Researcher: The target is a type II toxin-antitoxin system HicB family antitoxin from a Chloroflexota bacterium.

Target sequence: MLTVAEYLELPYHRVIQPDESGLWSAHVLELDGVFSEGESAEEAAHNLNVAMGLWIEHELALDHSIPEPWNAGDRSGDLRVRMPRSLHSRAATRARIEGVSLNYLVVTALAEYMERPAAAREA

Starting minibinder: SFEEAVDEFLEYLPEELRKKHPGLVRTLARLFMYLAAKGASEEDPEADKKAIREAVRRILEEVAAEEQ

Computed backbone of the complex, before any changes:
């Protein structure tokens, strides 16, 4: 169980930008409802961390889980993926037919996808 | 309206804090309103609102104490 202070040290994605009023606004991508305002980017960022602390404290008091930062650090290369049972069966059968492990098939397919430009993926 | 509720909450906060830290005070007021609205679908929304309001006041008092 992380403390509020420990959660604040995690690499959440903070978006800080000028708004139409000439002030600065900020929000946290992973934490719905966490926003801040300030007269400068630095002030908005500071106020964002204060808001994050209260948001997290509130959710912990209700025994709610806290979303982890997207792309959070320590990526071991070990991944557990949930998929529809039919897709799992089809992939396992295909791997057997091709003479490769299911793991190899999945890694290869993912690697192939990651080489595609984002715009081309719709095709 | 959400903004009207935020403005109402701001009136309960000490004027000197609102003038000295307008961005922080508004940030916390908006968060209070967001969390209170979210908690309205929970089992005890009034207790939840009270707890959030107390937490906002505590944070603002800590900021004031740090600046003397």
């Amino acid at each position: 169980m992380l403390t509020v202070a420990e959660y604040l040290e995690l690499p959440y994605h903070r978006v800080i930008q000028p708004d139409e009023s000439g002030l600065w606004s900020a929000h946290v991508l992973e934490l719905d409802g966490v926003f801040s305002e300030g007269e400068s980017a630095e002030e908005a960022a500071h106020n964002l961390n204060v808001a994050m602390g209260l948001w997290i404290e509130h959710e912990l008091a209700l025994d709610h889980s806290i979303p982890e930062p997207w792309n959070a650090g320590d990526r071991s290369g070990d991944l557990r993926v949930r998929m529809p049972r039919s897709l799992h069966s089809r992939a396992a059968t295909r791997a057997r037919i091709e003479g490769v492990s299911l793991n190899y098939l999945v890694v290869t397919a993912l690697a192939e996808y990651m080489e595609r430009p984002a715009a081309a993926r719709e095709a | 309206s959400f903004e009207e509720a935020v403005d109402e909450f701001l009136e309960y906060l000490p004027e000197e804090l609102r003038k000295k830290h307008p961005g922080l005070v508004r940030t916390l007021a908006r968060l209070f309103m967001y969390l209170a609205a979210k908690g309205a679908s929970e089992e005890d929304p009034e207790a939840d609102k009270k707890a959030i309001r107390e937490a906002v006041r505590r944070i603002l008092e800590e900021v004031a104490a740090e600046e003397q």

Modeller: Every structure and binding outcome here is a computer prediction, not a measurement.

Researcher: Should H21Y with G23N be avoided in the binder?

Modeller: No, the pair boosts predicted binding and becomes the current lead. Gly23, in helix 3, only grazes the target, whereas Asn23 rests against target Gly38 and hydrogen-bonds to Glu39 and Glu43. Loop position 21 makes no lasting contact either way, so the amide meeting those acids is the likelier cause. Binder Arg26 also gains a salt bridge to target Glu37.

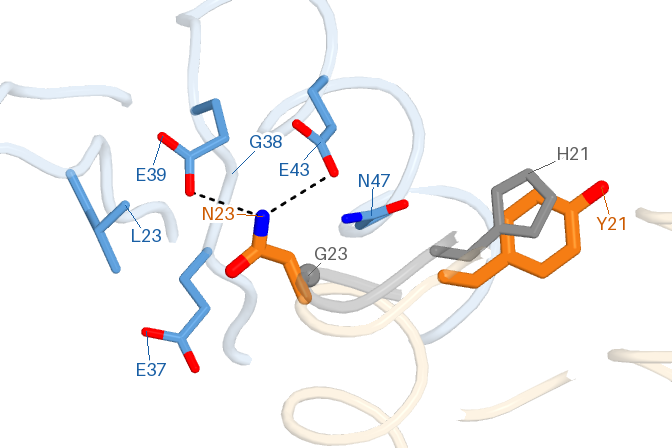
G23N and H21Y near target Glu39 and Glu43, with old side chains gray, new ones orange and target residues blue. Only one of the repeated predictions is pictured each time, with dashes for its possible hydrogen bonds; the text goes by what most predictions agree on, which may be fewer bonds.

Researcher: Is the N23F, L24Y, I59Q variant a weaker or stronger partner?

Modeller: Much weaker, by prediction. Phe23 covers more of the target but cannot hydrogen-bond to its glutamates. Tyr24 keeps leucine's contacts with target Asn47 and Val50, and Gln59, in helix 4, still meets target Leu54. Binder Asp48 also loses target His58, so blame is hard to assign.

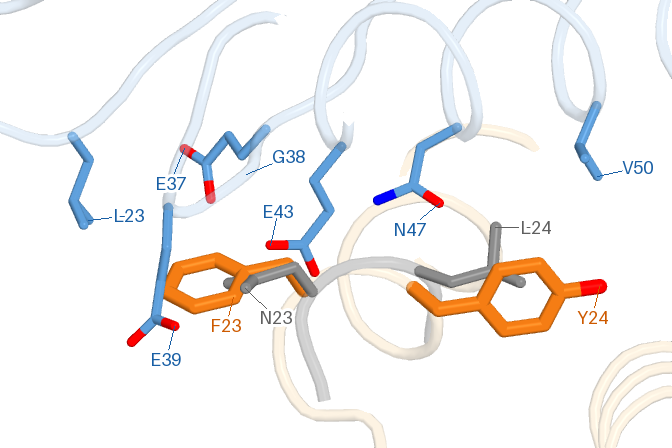
N23F and L24Y with target Glu39, Glu43, Asn47 and Val50.

Researcher: Do E11Q and E66A reduce affinity?

Modeller: No, predicted affinity stays about steady, and we keep the current lead. These positions, in helices 1 and 4, have no stable target contact before or after.

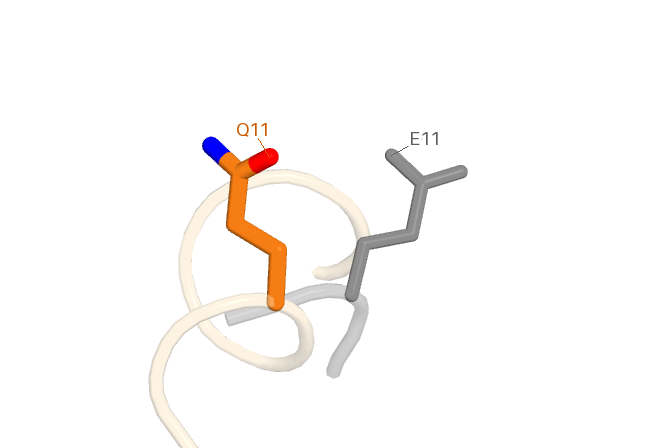
E11Q, with no target residue close enough to draw.

Researcher: Hypothetically, would S41D with A51S make binding worse or better?

Modeller: Neither, in the model, so they are left out. Loop position 41 and helix 4 position 51 stay off the interface, which probably leaves the added polarity nothing to act on.

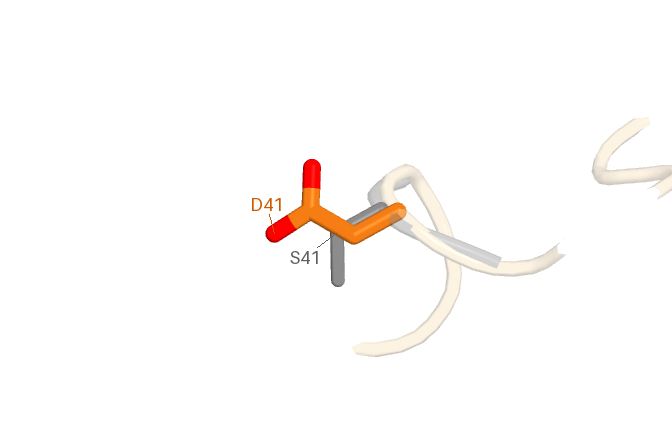
S41D, with no target residue nearby.

Researcher: Any binding penalty from Y34V with D48Y?

Modeller: Yes, a predicted penalty. In helix 3, Tyr34 hydrogen-bonds to target Asp32, including its backbone, while Val34 merely brushes Gly33. In helix 4, Tyr48 trades aspartate's hydrogen bond to target His58 for contact with Leu62. Either loss could matter.

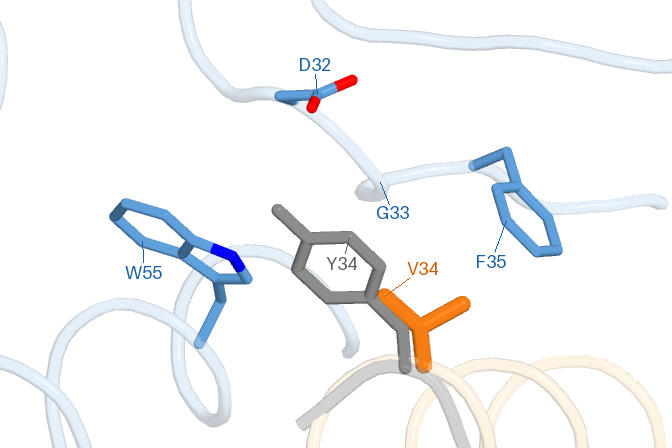
Y34V beside target Asp32 and Gly33.

Researcher: Do R26L and I59V cost us anything?

Modeller: No, computed binding holds, though the current lead stays. Leu26 gives up the salt bridge to target Glu37, but binder Arg30 forms one, perhaps compensating. Val59, a slightly smaller hydrophobe, still sits against target Leu54.

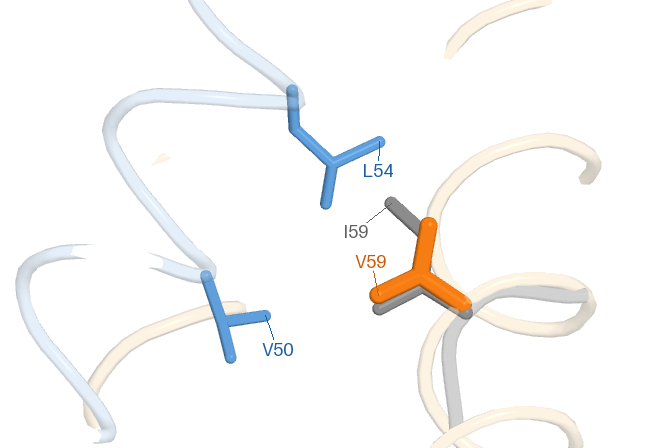
I59V beside target Val50 and Leu54.

Researcher: Should Y34A with R58I be avoided?

Modeller: Yes, predicted binding drops sharply. Ala34 cannot make tyrosine's bonds to target Asp32. In helix 4, binder Arg58 pairs with target Glu57, and uncharged isoleucine finds no lasting contact. Two polar anchors vanish together.

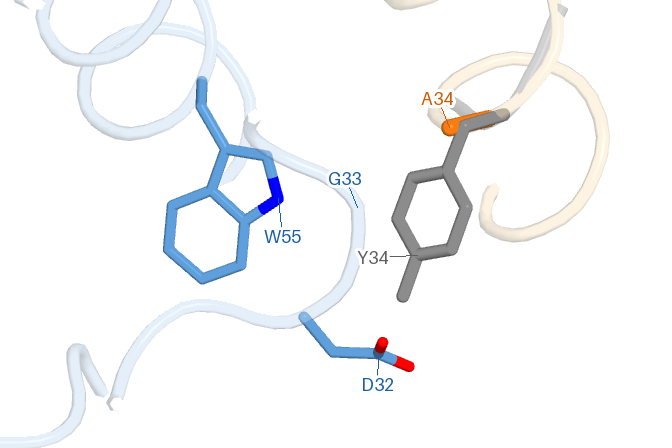
Y34A near target Asp32, Gly33 and Trp55.

Researcher: Is the L31M, R58V variant weaker or stronger?

Modeller: Far weaker, the prediction says. Met31, in helix 3, keeps leucine's contacts with target Ala51, Leu54 and Trp55 and adds the target's Val34. Binder Val58 loses the Glu57 bridge. That recurring loss is the natural suspect, though methionine may also fit less well.

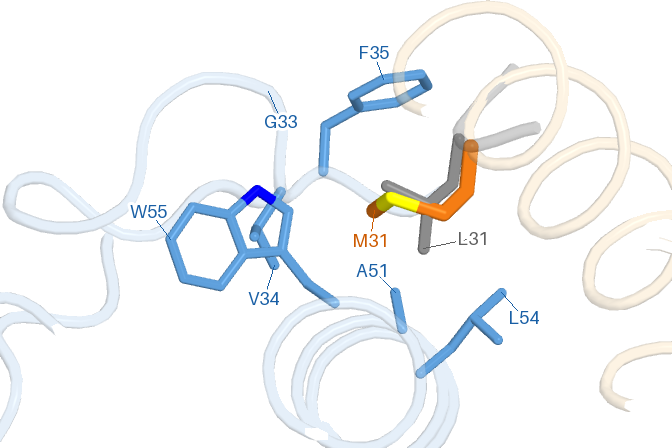
L31M among target Val34, Ala51, Leu54 and Trp55.

Researcher: Do N23V, Y34T and L35V reduce affinity?

Modeller: Yes, modelled affinity falls steeply. Val23 touches target Glu37 but loses asparagine's hydrogen bonds, and Thr34 no longer reaches Asp32. Leu35, in helix 3, spans target Trp55 and His58, while the shorter valine meets only His58. All three swaps give something up.

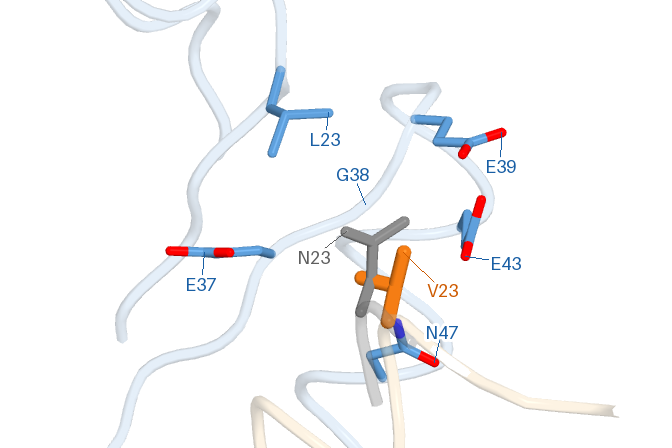
N23V near target Glu37, Glu39 and Glu43.

Researcher: Would R26K, T27S and R58K make the binder worse or better?

Modeller: Worse, in the model, conservative as they are. Lys26 still bridges to target Glu37, and Ser27, like threonine, touches Ser36 and bonds to the Glu37 backbone. Lys58, however, loses target Glu57. Positive charge alone may be insufficient there, with arginine's reach and broad guanidinium group also needed.

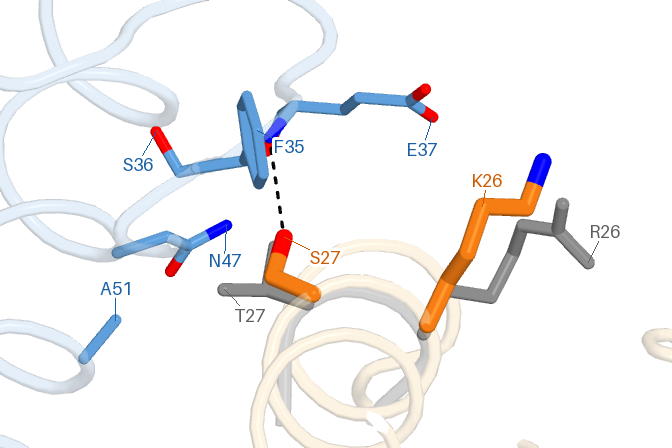
T27S and R26K along target Ser36 and Glu37.

Researcher: Any penalty from R26H with I52S?

Modeller: Yes, a large predicted one. His26 reduces the salt bridge with target Glu37 to a hydrogen bond. Ile52, in helix 4, leans on target His58, but small, polar serine does not, and binder Asp48 loses its bond to that histidine too. Since leucine was tolerated at 26, I suspect position 52 more.

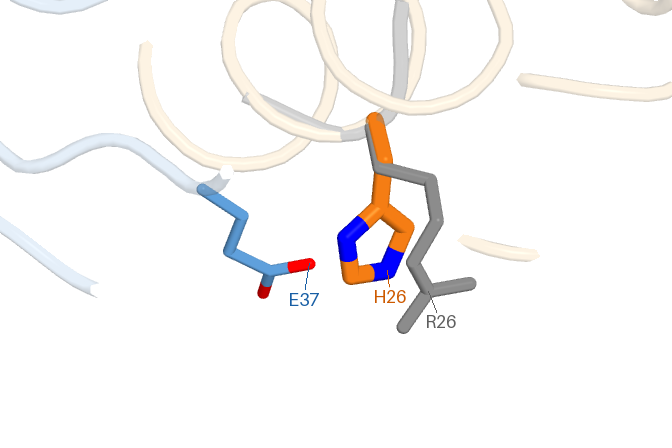
R26H beside target Glu37.

Researcher: Do L28V, D48Y and I59G cost us binding?

Modeller: Yes, much of the predicted binding is lost. Val28, in helix 3, settles against target Leu54, which leucine only skimmed. Tyr48 keeps a hydrogen bond to target His58 this time and adds Leu62. Gly59, though, almost loses Leu54, and glycine tends to loosen helices, so it may well contribute.

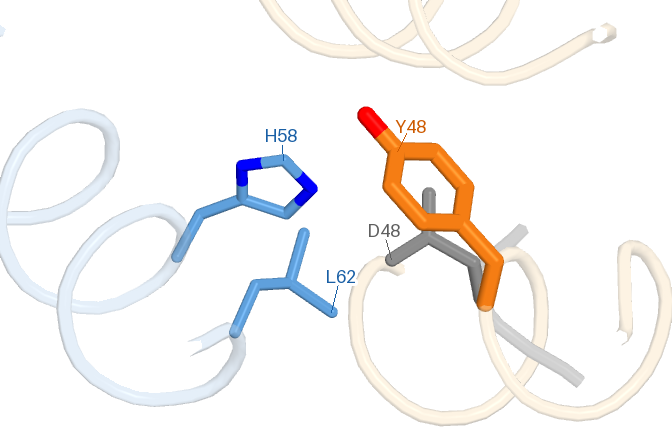
D48Y with target His58 and Leu62.

Researcher: Should R26F, K38F and E42Q be avoided?

Modeller: As a set, yes, since predicted binding drops. Phe26 touches target Glu37 without pairing charges. Phe38, in helix 3, loses lysine's bridge to target Glu59, and loop residue Gln42 loses glutamate's contact with Leu62. Removing two positive charges plausibly suits this acidic surface poorly.

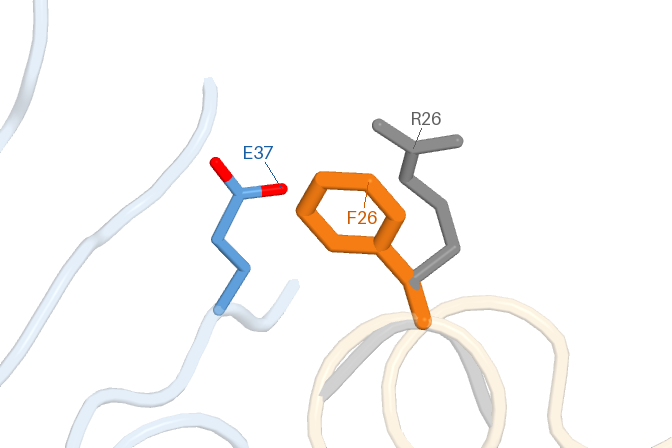
R26F beside target Glu37.

Researcher: Is the E11Q, Y34V, I59R variant weaker or stronger?

Modeller: Stronger, as modelled, and it becomes the current lead. Gln11 stays off the interface. Val34 forfeits the bonds to target Asp32 but nestles against Gly33, so tyrosine is dispensable here. Arg59 keeps isoleucine's contact with target Leu54, and binder Lys38 now lies against target Trp55 and Glu59. Extra positive charge may help, although Arg59 shows no salt bridge and no swap can be credited alone. This also casts suspicion on D48Y in its earlier pairing with Y34V.

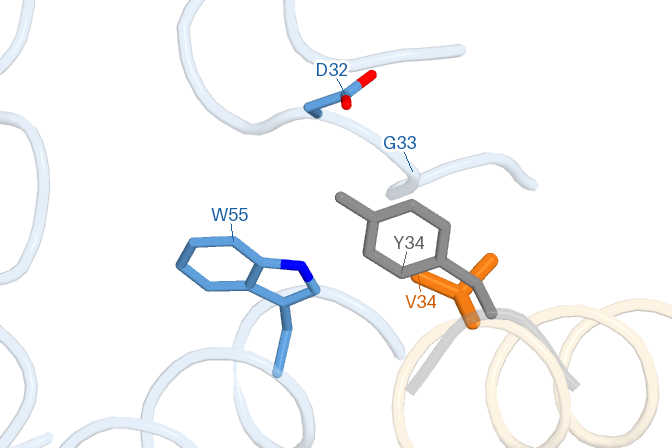
Y34V near target Asp32, Gly33 and Trp55.

Researcher: On this current lead, do S41D and A51S reduce affinity?

Modeller: No, predicted affinity is again about level. Neither position engages the target, and the swaps are not kept.

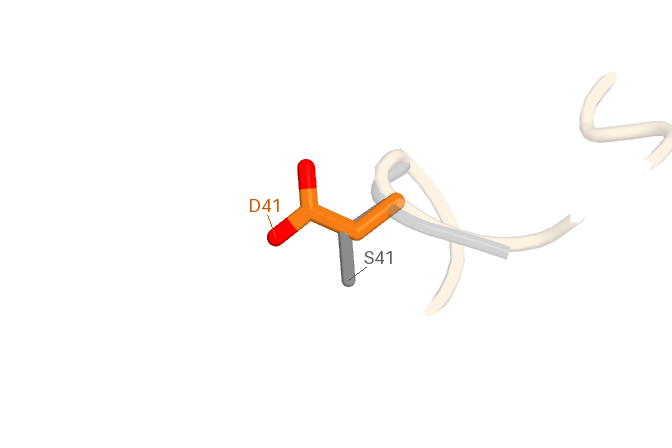
S41D, again with no target residue in range.

Researcher: Would L35V with D48E make binding worse or better?

Modeller: Far worse, by prediction. Val35 again loses target Trp55. Glu48 touches target His58 and Leu62 but lacks aspartate's hydrogen bond, perhaps because the longer chain misplaces the charge. Binder Lys38 also loses its new packing, so small changes appear to unsettle this whole patch.

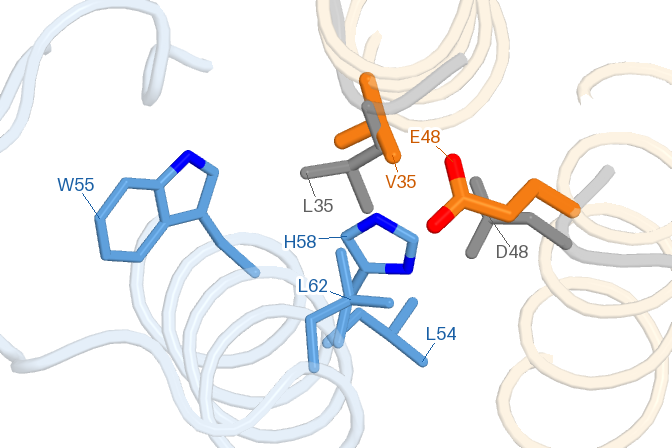
L35V and D48E near target Trp55, His58 and Leu62.

Researcher: Which design comes out best overall?

Modeller: The one carrying H21Y and G23N from step 1, plus E11Q, Y34V and I59R from step 14. It is predicted to bind far better than the start, with a confidently modelled interface.

Final sequence: SFEEAVDEFLQYLPEELRKKYPNLVRTLARLFMVLAAKGASEEDPEADKKAIREAVRRRLEEVAAEEQ

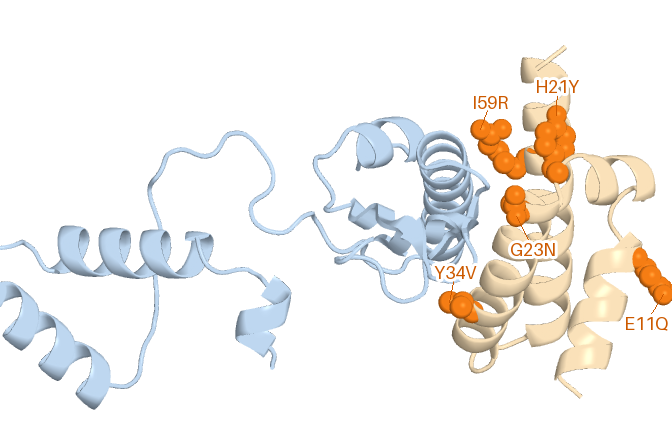
The final complex, with the target pale blue, the binder pale orange and the changed side chains as orange spheres.

Researcher: What does this target want from a binder?

Modeller: The predictions favor a hydrophobic center ringed by polar partners, mostly on binder helices 3 and 4. Leu24, Leu31, Leu35 and Ile52 cover the target helix from Val50 to His58. Around them, binder Asn23 bonds to target Glu43, Thr27 to the Glu37 backbone and Asp48 to His58, while binder Arg26, Lys38 and Arg58 pair with target Glu37, Glu59 and Glu57, respectively. Position 26 has some latitude, 34 can be tyrosine or valine, and 59 accepts isoleucine, valine or arginine against target Leu54.

The predictions argue against replacing Arg58 or Asp48, even with like charges, shrinking Leu35 or Ile52, making 23 hydrophobic, or putting glycine at 59. Each of those swaps comes with others, so these cautions remain inferences.